The target here is a PqqD family protein from Halomonas; PqqD proteins are best known as small chaperones for the precursor peptide of the cofactor PQQ. The binder is a nanobody, numbered sequentially along the chain shown. Everything said below about structure or binding was computed, and none of it was measured.

Target sequence: MMINSGSIVRRNPVIIAAGVDEEIVMMSSDCGQYFGLSSVAAHIWRLMEEPVRIDTLVELLCEHYDIDPASCEADTLDFAKKMLDAGLFEEINY

Starting binder: QVQLQESGGGLVQAGGSLRLSCKASGITLSDSLVTWYRQAPGKERELVALIFDGGFTFTVDSVKGRFTISRDNVQNTVYLEMNNLKPEDTAVYYCNAFAFGRFRNYWGQGTQVTVSS

Predicted starting complex, target first:
């Protein structure tokens, strides 16, 4: 999956999710199994209520976690790629 | 210091099984997104399976039904159980942990898996 800081990603709409305290509980439409995201992953999921550019996501996360911007960008891109591969996110192409 | 140590690789006949382990020190894998990657000679590194801190797992289609990722929180270890191995599964397998508390990726050194026909 080839994405960059200008890519726009959103939650995959086929994923049914609900917040429970600090966590997100998800159900895959594929098999009806429940999954969880906790803490940081749940935070990122909630930031994506609307489609977001990767560089915007980087800015929000870098500010929140007080880490070097270059490291934050690389790690945020890597995280987004994993989420795309796992079917939790999808890319919006224009 | 954060360290990820892979083990359990080796030579196995096609159709055989192996269990890879990724043991961590310096970070807690139950607070991490842990991913197994593999890289065959001359090919790009590819994602194989991942497990989230909350227990969500994903495996790629090429190994779905044959590979299972799991985590033992007491041992701070993530496993990749590999069944019905095929020659095309031959690769160096790497453990990656994205530690949410540090917002940083860590890598192991890799363990070789060789599947003979």

The target site combined a strand edge (Y34 to L37), a greasy patch formed by V40, A41, L61, I67, F79 and M83, and a charged rim that included D75, K82 and D85. In the starting model, the binder's CDR2 lay along the strand and the nearby helix, with F52, F56 and F58 supplying bulk and D53 hydrogen-bonding to target S38. CDR3 put F103 into a pocket lined by V40, L61, Y65, I67 and C72, while N96 and N105 hydrogen-bonded at the rim.

## Trial 1: G54V + F103M

In CDR2, G54 came only loosely near target G36 and S38. In CDR3, F103 filled the pocket between V40, L61, Y65, I67 and C72. The first mutant replaced them with valine and methionine. With G54V + F103M made, recognition of the target was predicted to deteriorate, so the start remained the best design so far. The model could not place either new side chain reliably. Methionine has no aromatic ring to fill the pocket, which may have contributed, but the pair was not separated.

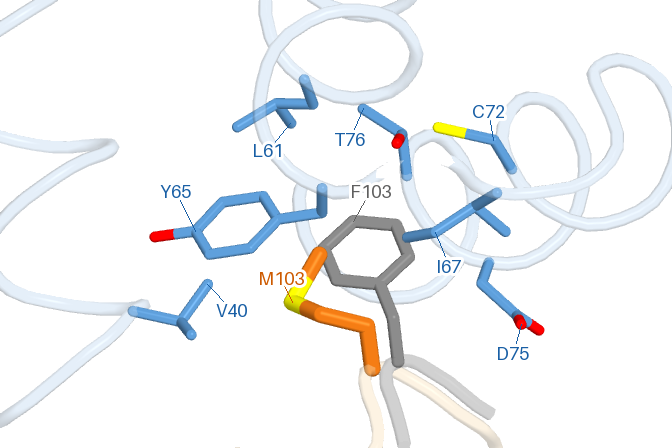
Close-up of F103M with target residues V40, L61, Y65, I67, C72, D75 and T76; the old side chain is gray, the new one orange and the target blue. Only one of the repeated predictions is pictured each time, with dashes for its possible hydrogen bonds; a bond that most other predictions lack is treated as absent in the text.

## Trial 2: L50E + F56L

L50 sat at the edge of CDR2 with slight contact to target K82 and A86, and F56 lay against F35, A86 and L88. The replacements were glutamate and leucine. The call for L50E + F56L was predicted binding down, and the start was kept. Neither new residue had a dependable position in the model. One possible reason is that glutamate brought a charge to a spot held by a greasy side chain.

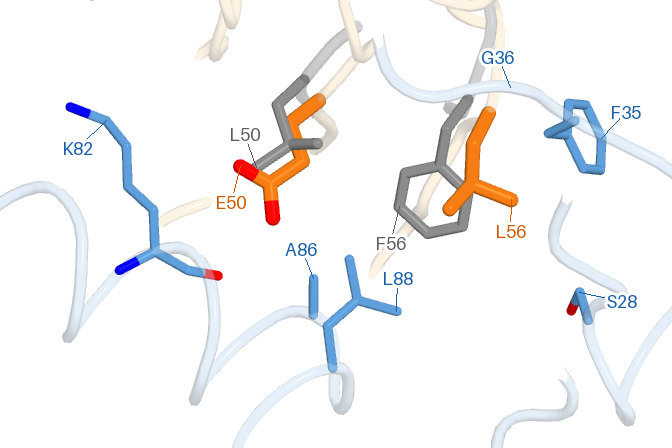
Close-up of L50E and F56L with target residues S28, F35, G36, K82, A86 and L88.

## Trial 3: F52L + F58I

F52 was the broad CDR2 contact, touching target L37, A41, F79, M83 and L88, while F58 rested on D85 and A86. Both were swapped for aliphatic residues. On predicted binding, F52L + F58I vs. the best design so far was an advantage to the latter, which stayed unchanged. L52 kept only L37, whereas I58 held A86 and picked up L88. The smaller leucine probably covered less of the greasy patch.

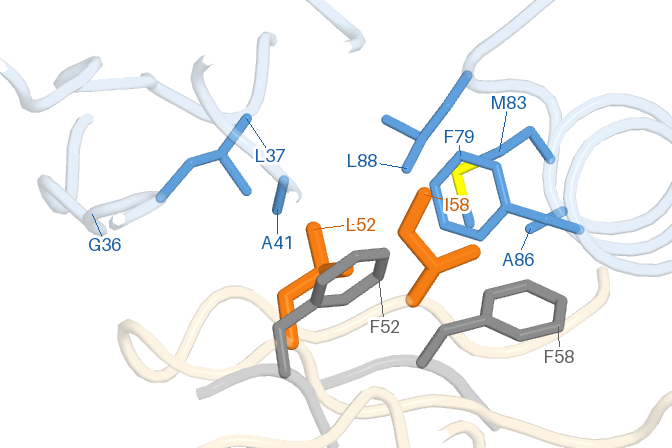
Close-up of F52L and F58I with target residues G36, L37, A41, F79, M83, A86 and L88.

## Trial 4: F52Y + D53E

This mutant kept a ring at 52, where F52 touched L37, A41, F79, M83 and L88, and kept the acid at 53, where D53 hydrogen-bonded to target S38. Tyrosine added a hydroxyl and glutamate a longer chain. The F52Y + D53E mutant was predicted to engage the target far less strongly than the best design so far, so neither replacement was kept. Both contacts became uncertain in the model. The extra polarity and length may have suited this tight stretch poorly.

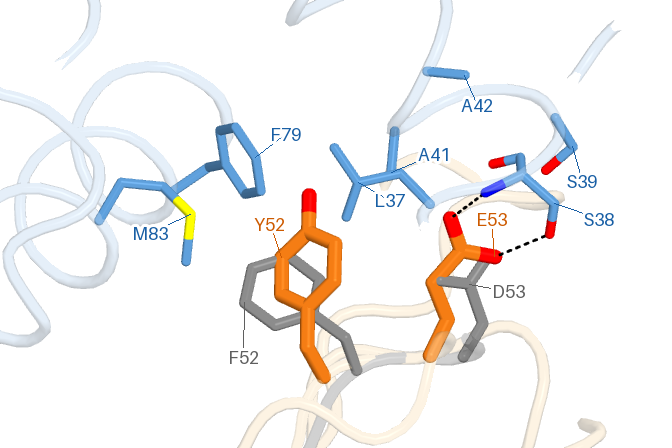
Close-up of F52Y and D53E with target residues L37, S38, S39, A41, A42, F79 and M83.

## Trial 5: D53I + F58S

D53 again offered its hydrogen bond to target S38, and F58 its contact with D85 and A86. Isoleucine and serine took their places. Given D53I + F58S, the model expected greatly diminished binding, and the start carried on. Neither replacement settled into a trustworthy pose. Isoleucine's side chain cannot hydrogen-bond to S38, and serine is much smaller than phenylalanine; either loss could have mattered.

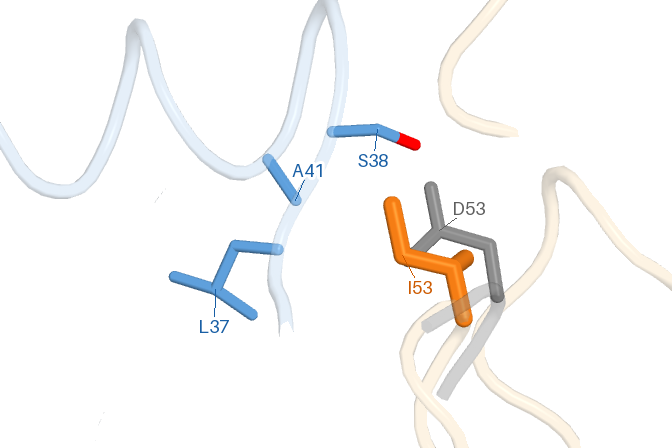
Close-up of D53I with target residues L37, S38 and A41.

## Trial 6: G54N + R104H

G54 had only loose contact with target G36 and S38, and R104 in CDR3 sat near D75 without gripping it. The replacements were asparagine and histidine. With G54N + R104H made, recognition of the target was predicted to improve greatly, and both were carried forward. N54's side chain hydrogen-bonded to the backbone of G36, and H104 hydrogen-bonded to D75. F56 also shifted from A86 and L88 toward Y34 and G36. The new polar contacts are a likely reason, though the two changes were never tested apart.

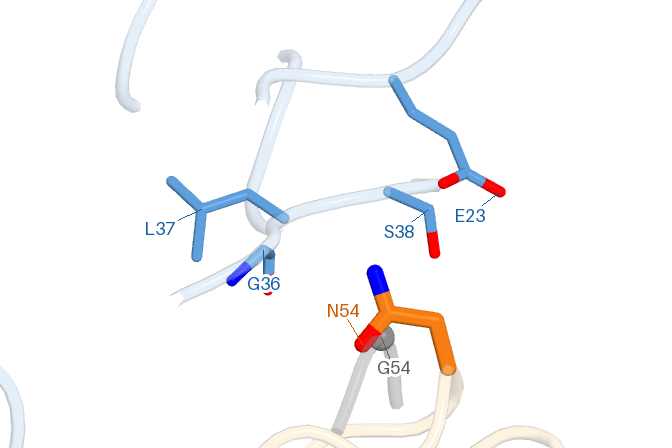
Close-up of G54N with target residues E23, G36, L37 and S38.

## Trial 7: F56P + F58Y

By now F56 touched target Y34, F35 and G36, and F58 touched Q33, F35, D85 and A86. Proline and tyrosine replaced them. The call for F56P + F58Y was predicted binding far down, so the G54N + R104H design stayed in place. P56 kept only F35. Y58 held D85 and A86 and gained a hydrogen bond to the backbone of D85, but gave up Q33 and F35. The smaller, rigid proline may have cost contact along the strand.

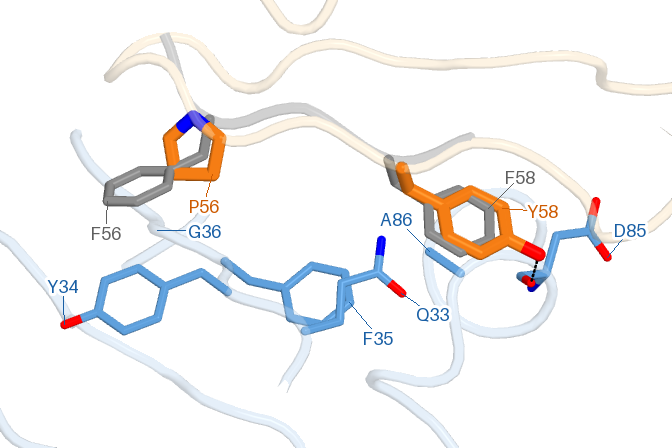
Close-up of F56P and F58Y with target residues Q33, Y34, F35, G36, D85 and A86.

## Trial 8: F52L + F58T

Here F52, resting on target L37 and M83, became leucine, and F58, touching Q33, F35, D85 and A86, became threonine. On predicted binding, F52L + F58T vs. the best design so far was a large advantage to the latter, which was retained. The model gave no reliable placement for either residue. Two rings were lost at once, so reduced bulk is a reasonable suspicion.

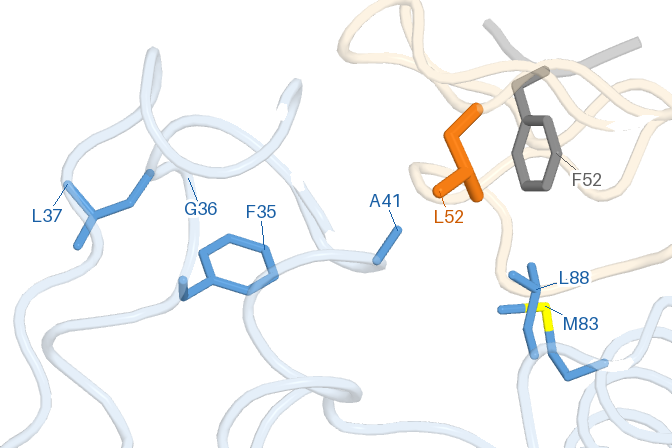
Close-up of F52L with target residues F35, G36, L37, A41, M83 and L88.

## Trial 9: T35D + N105L

T35 in CDR1 had slight contact with target K82. N105 in CDR3 hydrogen-bonded to D75 and K82 through its side chain, and to D75 through its backbone as well. Aspartate and leucine came in. The T35D + N105L mutant was predicted to engage the target far less strongly than the best design so far, and it was dropped. D35 did form a salt bridge with K82, but L105 kept only its contact with D78. Leucine's side chain cannot hydrogen-bond, which may have outweighed the new salt bridge.

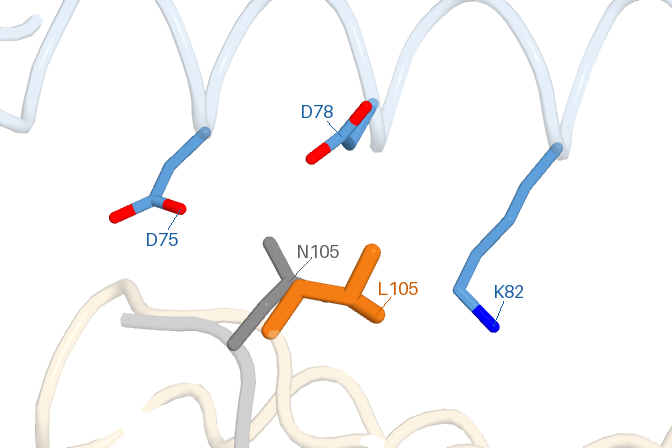
Close-up of N105L with target residues D75, D78 and K82.

## Trial 10: F100Q + N105K

F100 in CDR3 lay on target S39 and V40, and N105 held its hydrogen bonds to D75 and K82. The mutant carried glutamine and lysine instead. Given F100Q + N105K, the model expected much diminished binding, and the best design so far did not change. Neither new side chain was placed with confidence. A lysine at 105 would have put a positive charge near K82, a plausible source of repulsion.

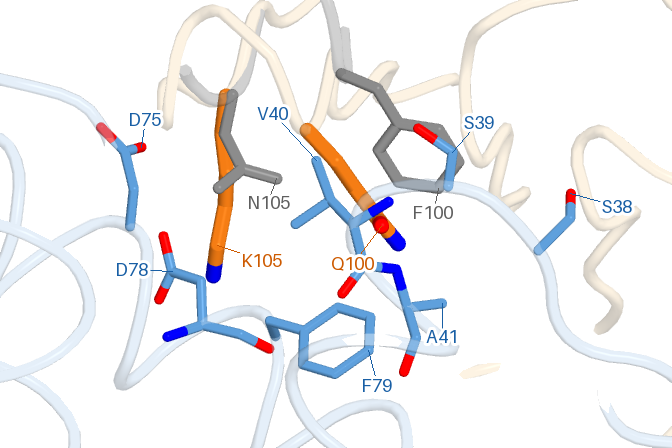
Close-up of F100Q and N105K, laid onto the earlier design's pose, with target residues S38, S39, V40, A41, D75, D78 and F79.

## Trial 11: N54G + F58Y

This mutant returned 54 to glycine, removing the side chain that hydrogen-bonded to the backbone of G36, and put tyrosine in place of F58, which touched Q33, F35, D85 and A86. With N54G + F58Y made, recognition of the target was predicted to deteriorate severely, so N54 and F58 stayed. G54 only grazed G36, while Y58 again hydrogen-bonded to the backbone of D85. The lost hydrogen bond at 54 is a likely contributor, but the tyrosine may have shared in the effect.

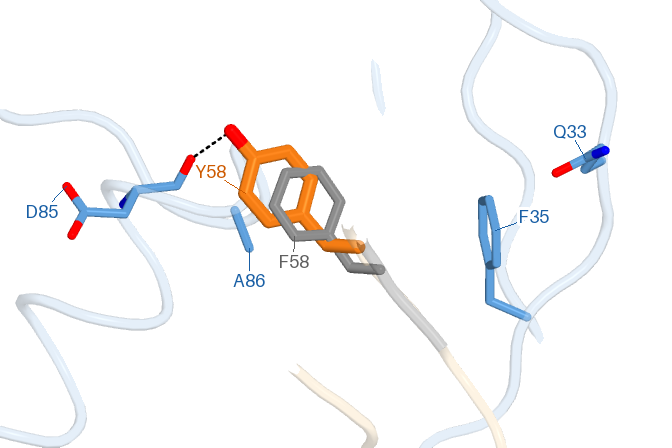
Close-up of F58Y with target residues Q33, F35, D85 and A86.

## Trial 12: F56E + F103Y

F56 touched target Y34, F35 and G36, and F103 filled the pocket of V40, L61, Y65, I67 and C72, also reaching D75. Glutamate and tyrosine replaced them. The call for F56E + F103Y was predicted binding up, and both were carried forward. E56 stayed against F35 and G36 and hydrogen-bonded to the backbone of G36. Y103 kept every pocket contact and added a hydrogen bond to T76. Extra polar contacts with little loss of packing probably helped, though the shares of the two edits are unknown.

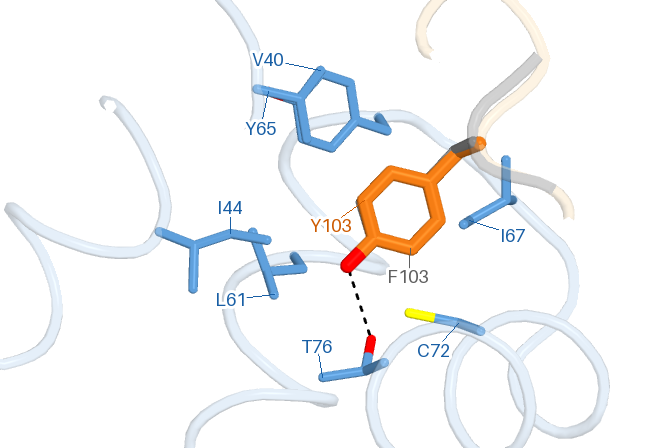
Close-up of F103Y with target residues V40, I44, L61, Y65, I67, C72 and T76.

## Trial 13: L33I + F52L

L33 in CDR1 rested on target F79, and F52 now covered F35, L37, A41 and M83. The replacements were isoleucine and leucine. On predicted binding, L33I + F52L vs. the best design so far was a large advantage to the latter, which went forward intact. Both residues lost a dependable pose. The missing ring at 52 is the larger chemical change, yet the pairing leaves L33I open.

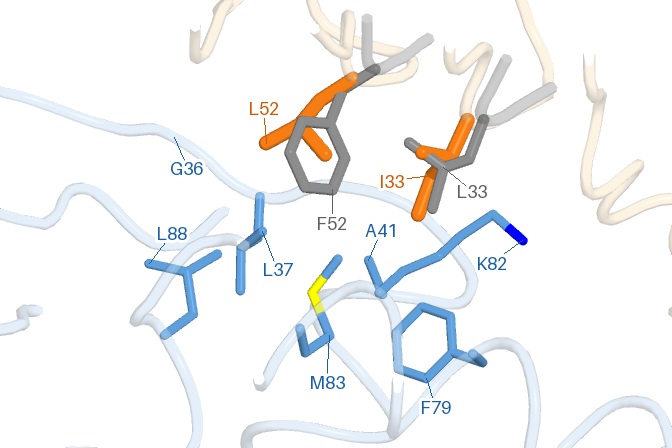
Close-up of L33I and F52L with target residues G36, L37, A41, F79, K82, M83 and L88.

## Trial 14: L50M + Y103L

L50 had light contact with target K82, M83 and A86, while Y103 filled its pocket and hydrogen-bonded to T76. Methionine and leucine were substituted. The L50M + Y103L mutant was predicted to engage the target far less strongly than the best design so far, and was set aside. M50 kept the same light contacts. L103 held L61, I67 and C72 but lost V40, Y65, D75 and T76, as might be expected of a smaller side chain with no hydroxyl.

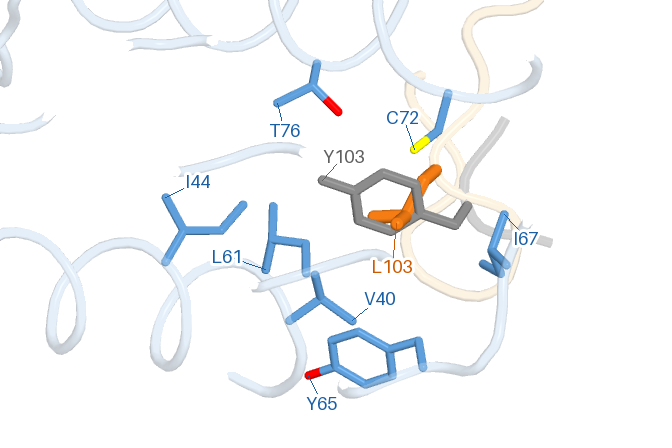
Close-up of Y103L with target residues V40, I44, L61, Y65, I67, C72 and T76.

## Trial 15: F52I + N54E

F52 still covered target F35, L37, A41 and M83, and N54 still hydrogen-bonded to the backbone of G36. Isoleucine and glutamate replaced them. Given F52I + N54E, the model expected much diminished binding, and the best design so far stood. I52 kept only L37, and E54 found no lasting partner on the target. Less bulk at 52 and a lost hydrogen bond at 54 both fit the result.

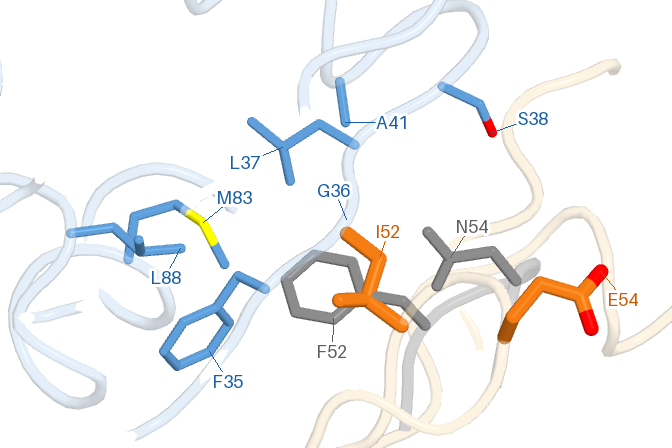
Close-up of F52I and N54E with target residues F35, G36, L37, S38, A41, M83 and L88.

## Trial 16: F100T + Y103H

F100 lay on target S39 and V40, and Y103 occupied the pocket with its hydrogen bond to T76. Threonine and histidine took over. With F100T + Y103H made, recognition of the target was predicted to deteriorate badly, and neither was kept. The model placed neither residue reliably. Both replacements are smaller and more polar than phenylalanine, which may suit these greasy surroundings poorly.

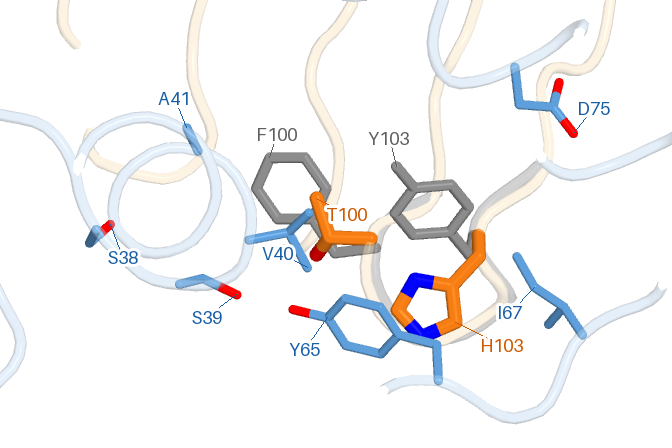
Close-up of F100T and Y103H, laid onto the earlier design's pose, with target residues S38, S39, V40, A41, Y65, I67 and D75.

## Where the run ended

The overall best was the mutant from trial 12, which differed from the start by G54N, F56E, F103Y and R104H. Its predicted binding was far better than the start's, and its modelled interface was confident.

Final binder: QVQLQESGGGLVQAGGSLRLSCKASGITLSDSLVTWYRQAPGKERELVALIFDNGETFTVDSVKGRFTISRDNVQNTVYLEMNNLKPEDTAVYYCNAFAFGRYHNYWGQGTQVTVSS

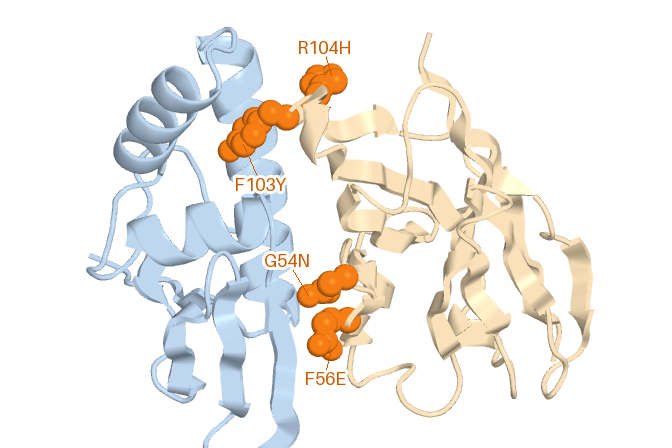
The whole final complex, with the target pale blue, the binder pale orange and the side chains that differ from the start shown as orange spheres.

## What this target wants from a binder

The predictions favored phenylalanine at 52, over the patch around L37, A41 and M83; leucine, isoleucine and tyrosine there all appeared in losing pairs. They also favored phenylalanine at 58, beside D85 and A86, where even a tyrosine with a new hydrogen bond came in losing pairs. At 103 they favored a large aromatic, best as tyrosine, which could fill the pocket and reach T76; methionine, leucine and histidine all sat in mutants that fell back.

Along the strand, the favored side chains were polar ones able to reach the backbone of G36: asparagine at 54 and glutamate at 56. Glutamate at 54 did not make that contact, so the choice depended on position. D53 was worth keeping for S38, since neither glutamate nor isoleucine held up in its place. At the rim, N105 and H104 suited D75, and leucine or lysine at 105 was best avoided. F100 and L33 also looked worth keeping.

Every mutant carried two replacements, so these are leanings about positions, not proven single effects.